Interviewer: What is the target, and where is the site?

Designer: It is a Paenibacillus DDE-type integrase/transposase/recombinase, possibly just one domain. The site is mostly strands, with nearby loops and a little helix.

Interviewer: The target sequence is: MDQKFKVNEPNKVWVADITYIRCTERRLYLASIMDLCTREIVGWRLGERMTTELVLGALDDAYAAKKPKRKVLHHSDRGSQYASDEYRKRLKTLR

The starting binder, a nanobody numbered sequentially along its chain, is: QVQLQESGGGLVQAGGSLRLSCAASGNIFKHYILGWYRQAPGKEREFVAAISNETNAGYADSVKGRFTISRDNAKNTVYLQMNSLKPEDTAVYYCASLLRDYWGQGTQVTVSS

Predicted starting complex, target first:
């Protein structure tokens, strides 16, 4: 495999992140997954708490939408939710 | 330069329906989660619904089952179908991005009893 990585195809590299949504009376967290090639959000969930279920929902929605035929490389920005055993197991199942 | 523009607001009786439209510039439409917020007089702005370019949608509990968000990729437009409207739905409705500070001008929805 070429060590010089370029993301020229959709569904090769996905980036997961959790962000505050601060424009409302109460705080919302957005868990999102972005395709690094197309820059499109391929899965996401909103919730009032930063939970493993929130990030799992975003991941499951991305796979349901795209149904990639080949392995996807996953990066996460930060968050203990992405380091959880449940999230890591789900990634292995979905690959 | 207008990047998000709402239309379709108006006066409707309780139980009625309206469809709001939000026309977006192509770059904003393609790359951001777009949705709707609303603000009633004397209240803070609240989230209503949002949709991504992959048609995943999220709703506030107060509108779930009554409002449907959708998008037309050919027209770079997001829609909010509002059914079974109640007087408490009266507000200015804003099209906006979820992750960035792009906001429309707002469209008034008034639901009379």
């Amino acid at each position: 495999m070429d060590q010089k990585f370029k993301v020229n195809e959709p569904n090769k590299v996905w980036v997961a992140d959790i962000t505050y949504i601060r424009c409302t009376e109460r705080r919302l967290y957005l868990a999102s997954i972005m395709d690094l090639c197309t820059r499109e959000i391929v899965g996401w969930r909103l919730g009032e708490r930063m939970t493993t279920e929130l990030v799992l929902g975003a991941l499951d929605d991305a796979y349901a939408a795209k149904k990639p035929k080949r392995k996807v490389l996953h990066h996460s920005d930060r968050g203990s939710q992405y380091a959880s055993d449940e999230y890591r197991k789900r990634l292995k199942t979905l690959r | 330069q207008v990047q998000l523009q709402e239309s379709g607001g108006g006066l409707v009786q309780a139980g009625g329906s309206l469809r709001l439209s939000c026309a977006a510039s192509g770059n904003i439409f393609k790359h951001y989660i777009l949705g709707w917020y609303r603000q009633a007089p004397g209240k803070e702005r609240e989230f209503v619904a949002a949709i991504s370019n992959e048609t995943n949608a999220g709703y506030a509990d107060s509108v779930k089952g009554r409002f449907t968000i959708s998008r037309d990729n050919a027209k770079n437009t997001v829609y909010l179908q509002m059914n079974s409207l109640k007087p408490e739905d009266t507000a200015v409705y804003y099209c906006a991005s979820l992750l960035r500070d792009y906001w429309g001008q707002g469209t008034q929805v008034t639901v009379s009893s």

How are variants judged?

Designer: Each verdict on binding comes from scoring a predicted interface, so structures and outcomes alike are computed, not measured.

Interviewer: E54, in binder CDR2, touches target V42 and forms a salt bridge with target K66, but lies near the target's negative E40. What does E54D do?

Designer: Predicted affinity is about the same, so the start remains the running best. The shorter aspartate has no steady contact; perhaps lost attraction and relieved repulsion cancel.

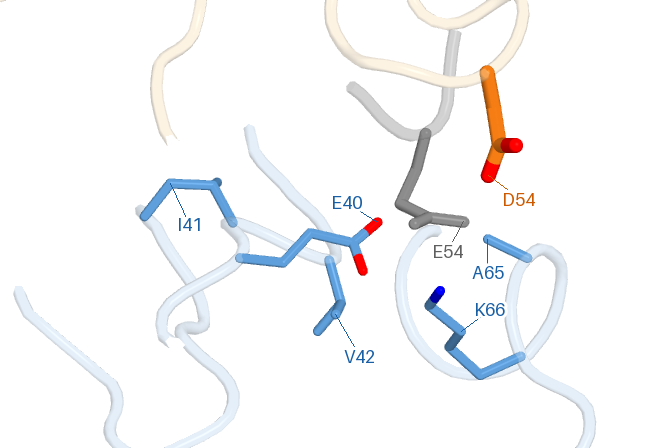
E54D near target E40, V42 and K66, with the old side chain gray, the new orange and target residues blue. Here and below, any dashes link polar atoms that lie close in one sampled model; the description keeps to bonds found in a majority of the models.

Interviewer: And H31N, where the CDR1 histidine only grazes target T38 and R39?

Designer: Computed binding holds roughly level, and H31 stays. Asparagine merely brushes target T38 through I41, suggesting a peripheral position.

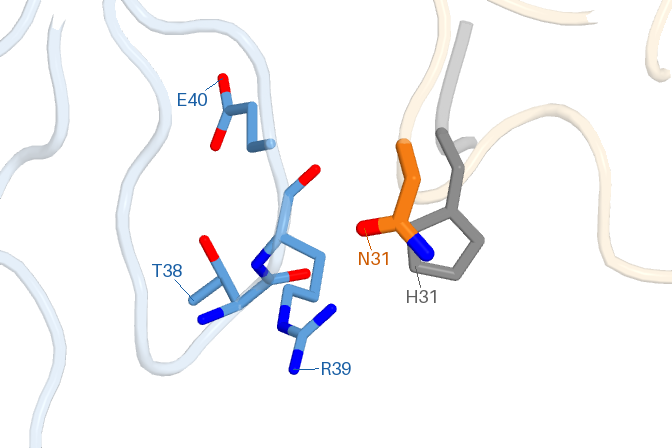
H31N beside target T38, R39 and E40.

Interviewer: What about G58K+D101Q? G58 in CDR2 skims target W44, and D101 in CDR3 has no steady partner.

Designer: Predicted affinity is higher, making this the running best. K58 lies against target W44 and forms a salt bridge with target D61. Q101 touches target I21 and hydrogen-bonds to the backbone of target Y20 and R22. Longer reach probably helps, though neither mutation can be credited alone.

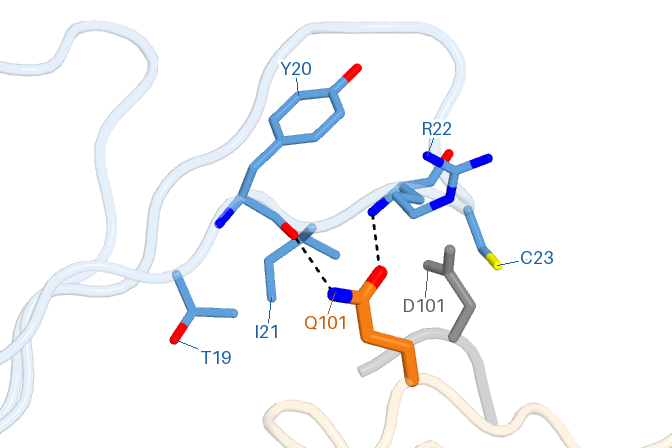
D101Q near target Y20, I21 and R22, with the old binder laid onto the new pose.

Interviewer: In that model E54 has no stable contact, and CDR3's L98 rests on target L46. How does E54R+L98F fare?

Designer: Computed binding goes up, and both mutations carry forward. R54 meets target V42 and F98 meets target I21. Binder Y32 also gains contact with target I41, and binder N53 a hydrogen bond to target R39's backbone. Reversing the charge near target E40 or enlarging the hydrophobic side chain could be responsible.

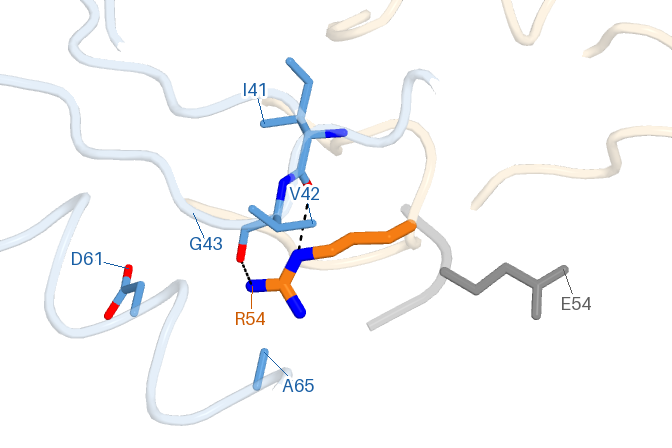
E54R near target I41 and V42, with the old binder laid onto the new pose.

Interviewer: Take Y32K+N53Y. Y32 in CDR1 sits against target M34, R39 and I41. N53 in CDR2 touches target E40 and hydrogen-bonds to the backbone of target R39 and I41.

Designer: This variant has lower predicted affinity. K32 finds no steady partner, and Y53 keeps only the contact with target E40. Lost aromatic packing, lost backbone bonds or both may matter.

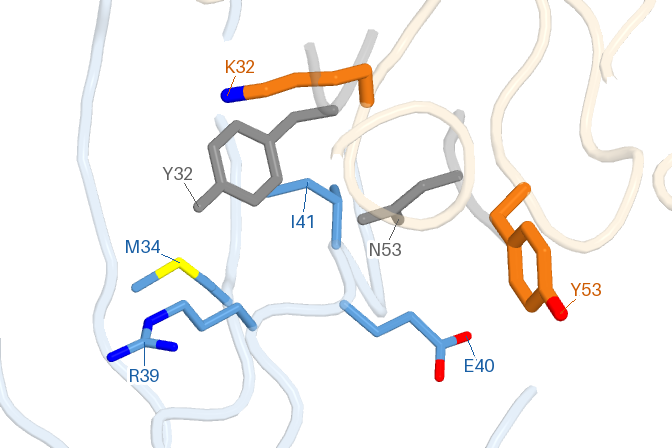
Y32K+N53Y beside target M34, R39, E40 and I41.

Interviewer: F29 in CDR1 leans on target R39 and E40. What happens with F29W+N53L, which also replaces that backbone-bonding asparagine?

Designer: Computed binding goes down. Neither new residue holds a contact. Leucine's side chain cannot hydrogen-bond, and tryptophan may fit poorly, but their effects are not separated.

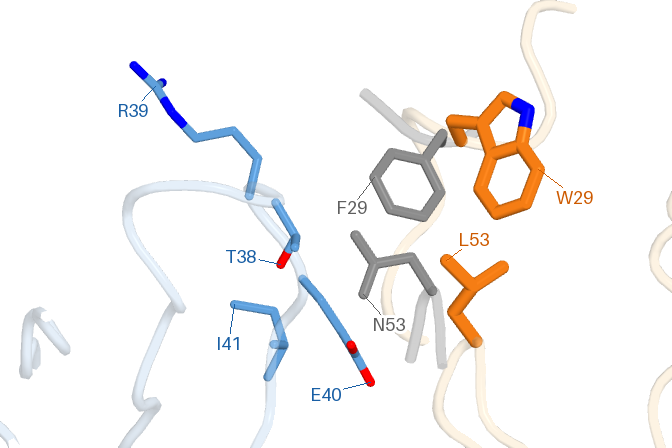
F29W+N53L near target T38 through I41.

Interviewer: N56 in CDR2 hydrogen-bonds to target W44. What about N56D?

Designer: Predicted affinity is higher, and D56 joins the running best. It bonds to the same tryptophan, so the contacts alone don't explain the gain. A carboxylate may be a stronger acceptor for the indole NH.

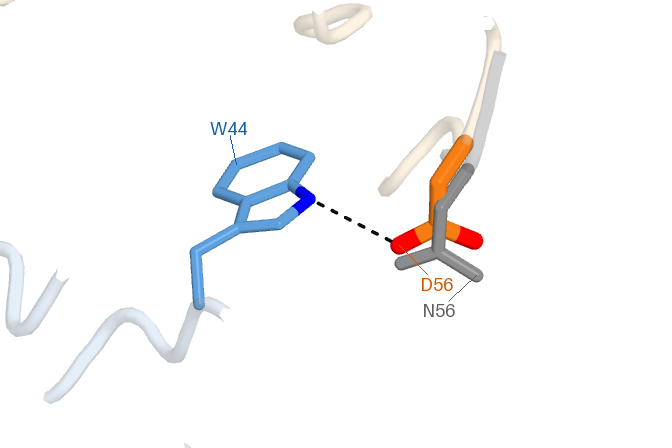
N56D beside target W44.

Interviewer: A50, also in CDR2, sits against target W44. How does A50K do?

Designer: Computed binding goes down sharply, and the nanobody can no longer be placed with confidence. A long, charged side chain probably cannot fit where a methyl group met the ring.

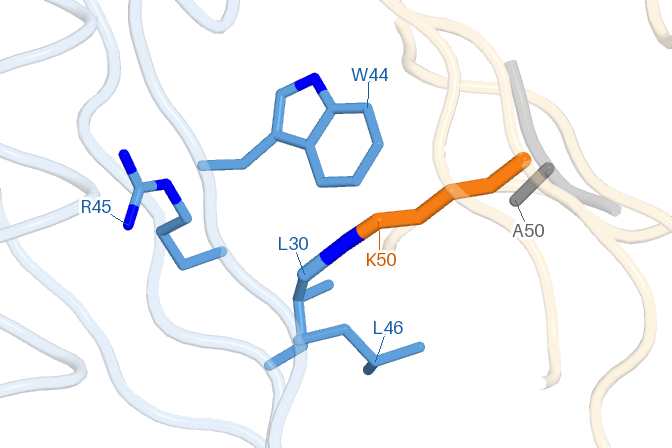
A50K near target L30, W44 and L46.

Interviewer: And I33T+S52T? I33 in CDR1 contacts target L30, I41 and W44, while S52 in CDR2 touches the latter two.

Designer: Predicted affinity is far lower, with no reliable pose to inspect. T33 may be too small and polar for this hydrophobic patch, or T52's extra methyl may crowd it.

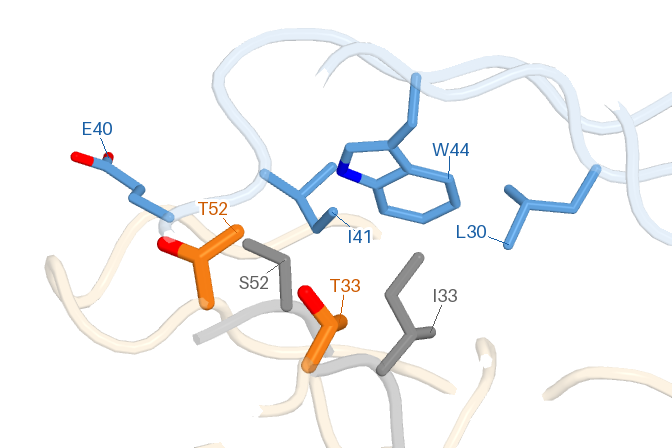
I33T+S52T near target L30, I41 and W44.

Interviewer: What does N53Y do alone, replacing the amide that bonds to the backbone of target R39 and I41?

Designer: Computed binding goes down. Tyrosine makes no lasting contact, and CDR1 shifts: F29 leaves target R39 and E40, and Y32 leaves target M34. New contacts from binder K30 and H31 apparently don't compensate.

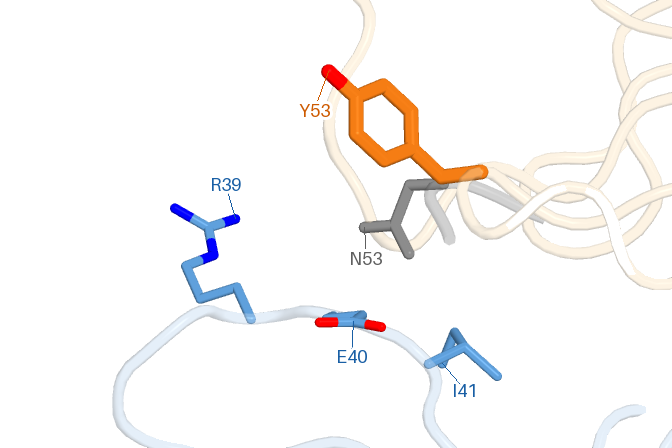
N53Y beside target R39, E40 and I41.

Interviewer: Consider N53K+K58R. N53 has those backbone bonds, and K58 now lies on target W44 and the target's similarly charged R45.

Designer: Predicted affinity is much lower. R58 bonds to target W44's backbone and forms a salt bridge with target D61, but K53 has no stable partner. The loss at 53 plausibly outweighs arginine's new contacts.

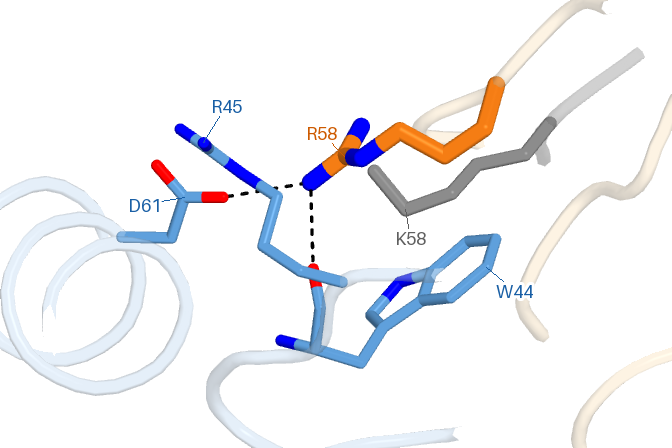
K58R near target W44, R45 and D61.

Interviewer: In CDR3, L99 contacts target T19 and L30. What follows from L99T?

Designer: Computed binding goes down. Threonine only grazes target L30, suggesting that this spot needs leucine's nonpolar reach.

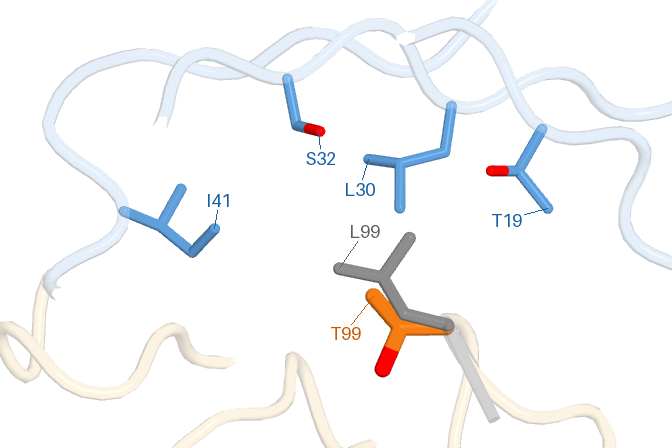
L99T near target T19 and L30.

Interviewer: N53L+D56G changes two hydrogen-bonding residues, one facing the target backbone and one target W44. What is the result?

Designer: Far lower predicted affinity. L53 just brushes target E40, and G56 scarcely reaches target W44. Both positions lose their hydrogen bonds, and a new one from binder S52 to target W44 seems insufficient.

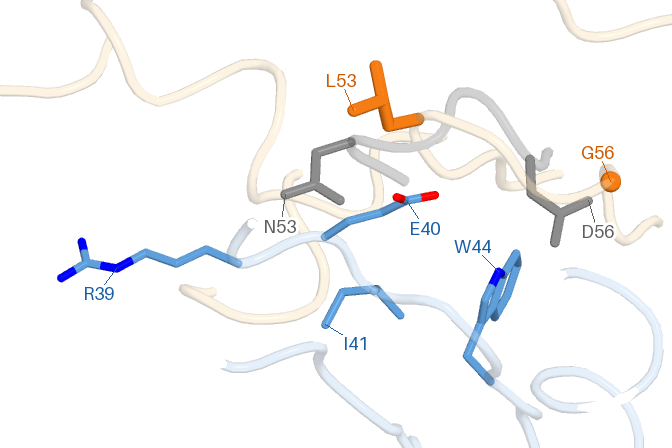
N53L+D56G near target R39, E40, I41 and W44.

Interviewer: How about N53S, with a small polar residue in place of the asparagine that bridges target R39 and I41?

Designer: Computed binding goes down steeply. Serine has only glancing contact with target E40 and I41, and binder F29 loses its packing. Polarity alone appears inadequate; spanning the two backbone sites probably takes the amide's length and geometry.

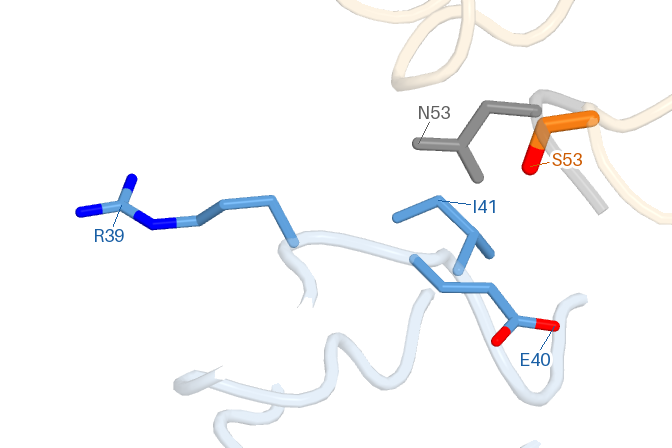
N53S beside target R39, E40 and I41.

Interviewer: In the running best, R54 touches target V42 and bonds to the backbone of target I41 and V42, while F98 rests on target C23. What about R54Y+F98L?

Designer: Predicted affinity comes out far lower. Y54 hydrogen-bonds to target E40 and touches target K66, and L98 contacts target I21 and L46. Losing arginine's backbone bonds may be costly, but so may losing the phenylalanine ring.

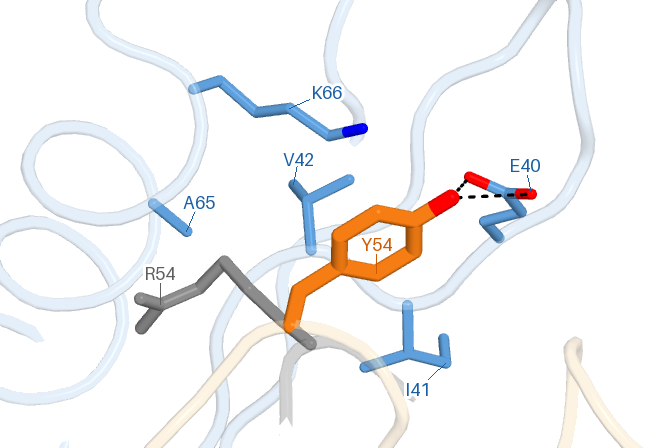
R54Y near target E40, V42 and K66, with the old binder laid onto the new pose.

Interviewer: And Y32L+A50P? Y32 contacts target M34 and I41 and hydrogen-bonds to target R39; A50 touches target W44.

Designer: Computed binding goes down a long way. Both replacements keep those packing partners, but L32 cannot make the hydrogen bond. Proline could also distort the binder's strand, so the cause is uncertain.

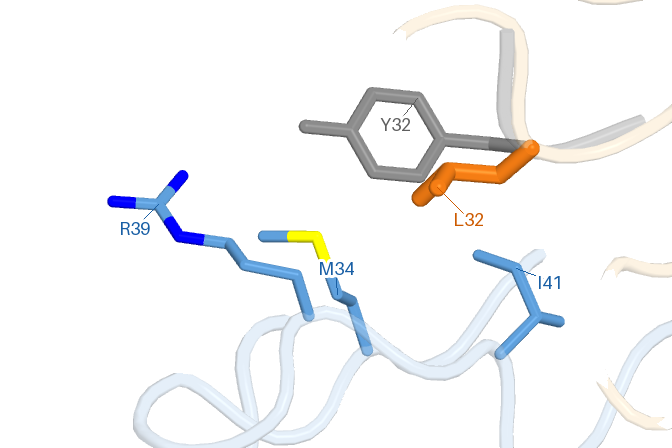
Y32L beside target M34, R39 and I41.

Interviewer: I33V+N53S alters the isoleucine on target L30, I41 and W44, along with the backbone-bonding asparagine. How does it compare?

Designer: Its predicted affinity is much lower. V33 no longer reaches target L30, and S53 lacks the backbone bonds. N53S alone already causes a large drop, so valine's own effect is unclear.

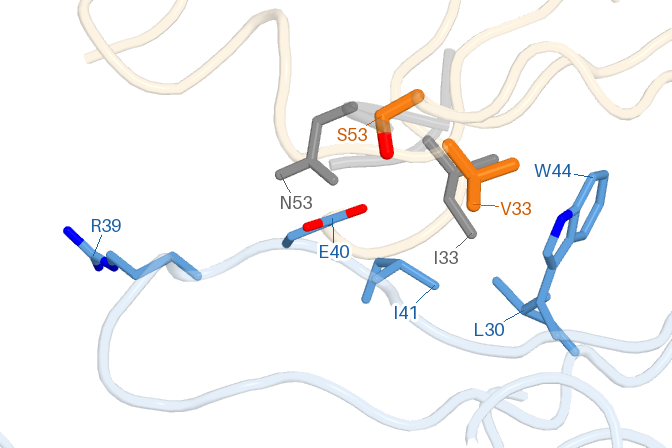
I33V+N53S near target L30, E40, I41 and W44.

Interviewer: What of N53H+R54I, at the neighbours that bond to the backbone of target R39, I41 and V42?

Designer: Computed binding goes down heavily. H53 hydrogen-bonds to target E40 and I54 still touches target V42, but the pair's original backbone bonds are gone, which likely explains the loss.

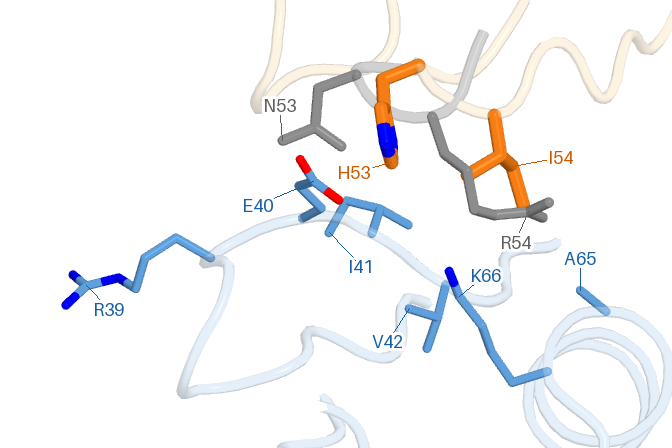
N53H+R54I near target R39 through V42.

Interviewer: Which design is best overall?

Designer: The one carrying E54R+N56D+G58K+L98F+D101Q. Its predicted affinity is far higher than the start's, and its interface is modelled with confidence. Its sequence is: QVQLQESGGGLVQAGGSLRLSCAASGNIFKHYILGWYRQAPGKEREFVAAISNRTDAKYADSVKGRFTISRDNAKNTVYLQMNSLKPEDTAVYYCASFLRQYWGQGTQVTVSS

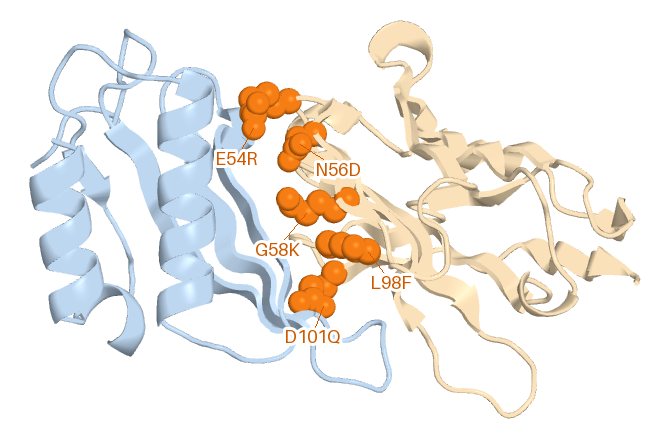
The final complex, with the target pale blue, the binder pale orange and side chains that differ from the start as orange spheres.

Interviewer: So what does this target want from a binder?

Designer: The predictions favor side chains that hydrogen-bond to its backbone. The clearest case is binder N53, against target R39 and I41, since every variant replacing it does worse. Binder R54 and Q101 also bond to the target backbone, though each arrives with a second mutation.

They also favor close packing over target L30, M34, I41 and W44, using the binder's aromatic Y32, aliphatic I33 and L99, and small A50 and S52. Around target W44, binder D56 accepts a hydrogen bond and K58 lies alongside. Binder F98 covers target C23, while the binder's framework residues E44 and R45 form salt bridges with target R26 and E25, respectively.

The models argue against lysine at binder position 50, a short polar residue at 99, and trading away the backbone bonds at 53, even when new contacts appear elsewhere.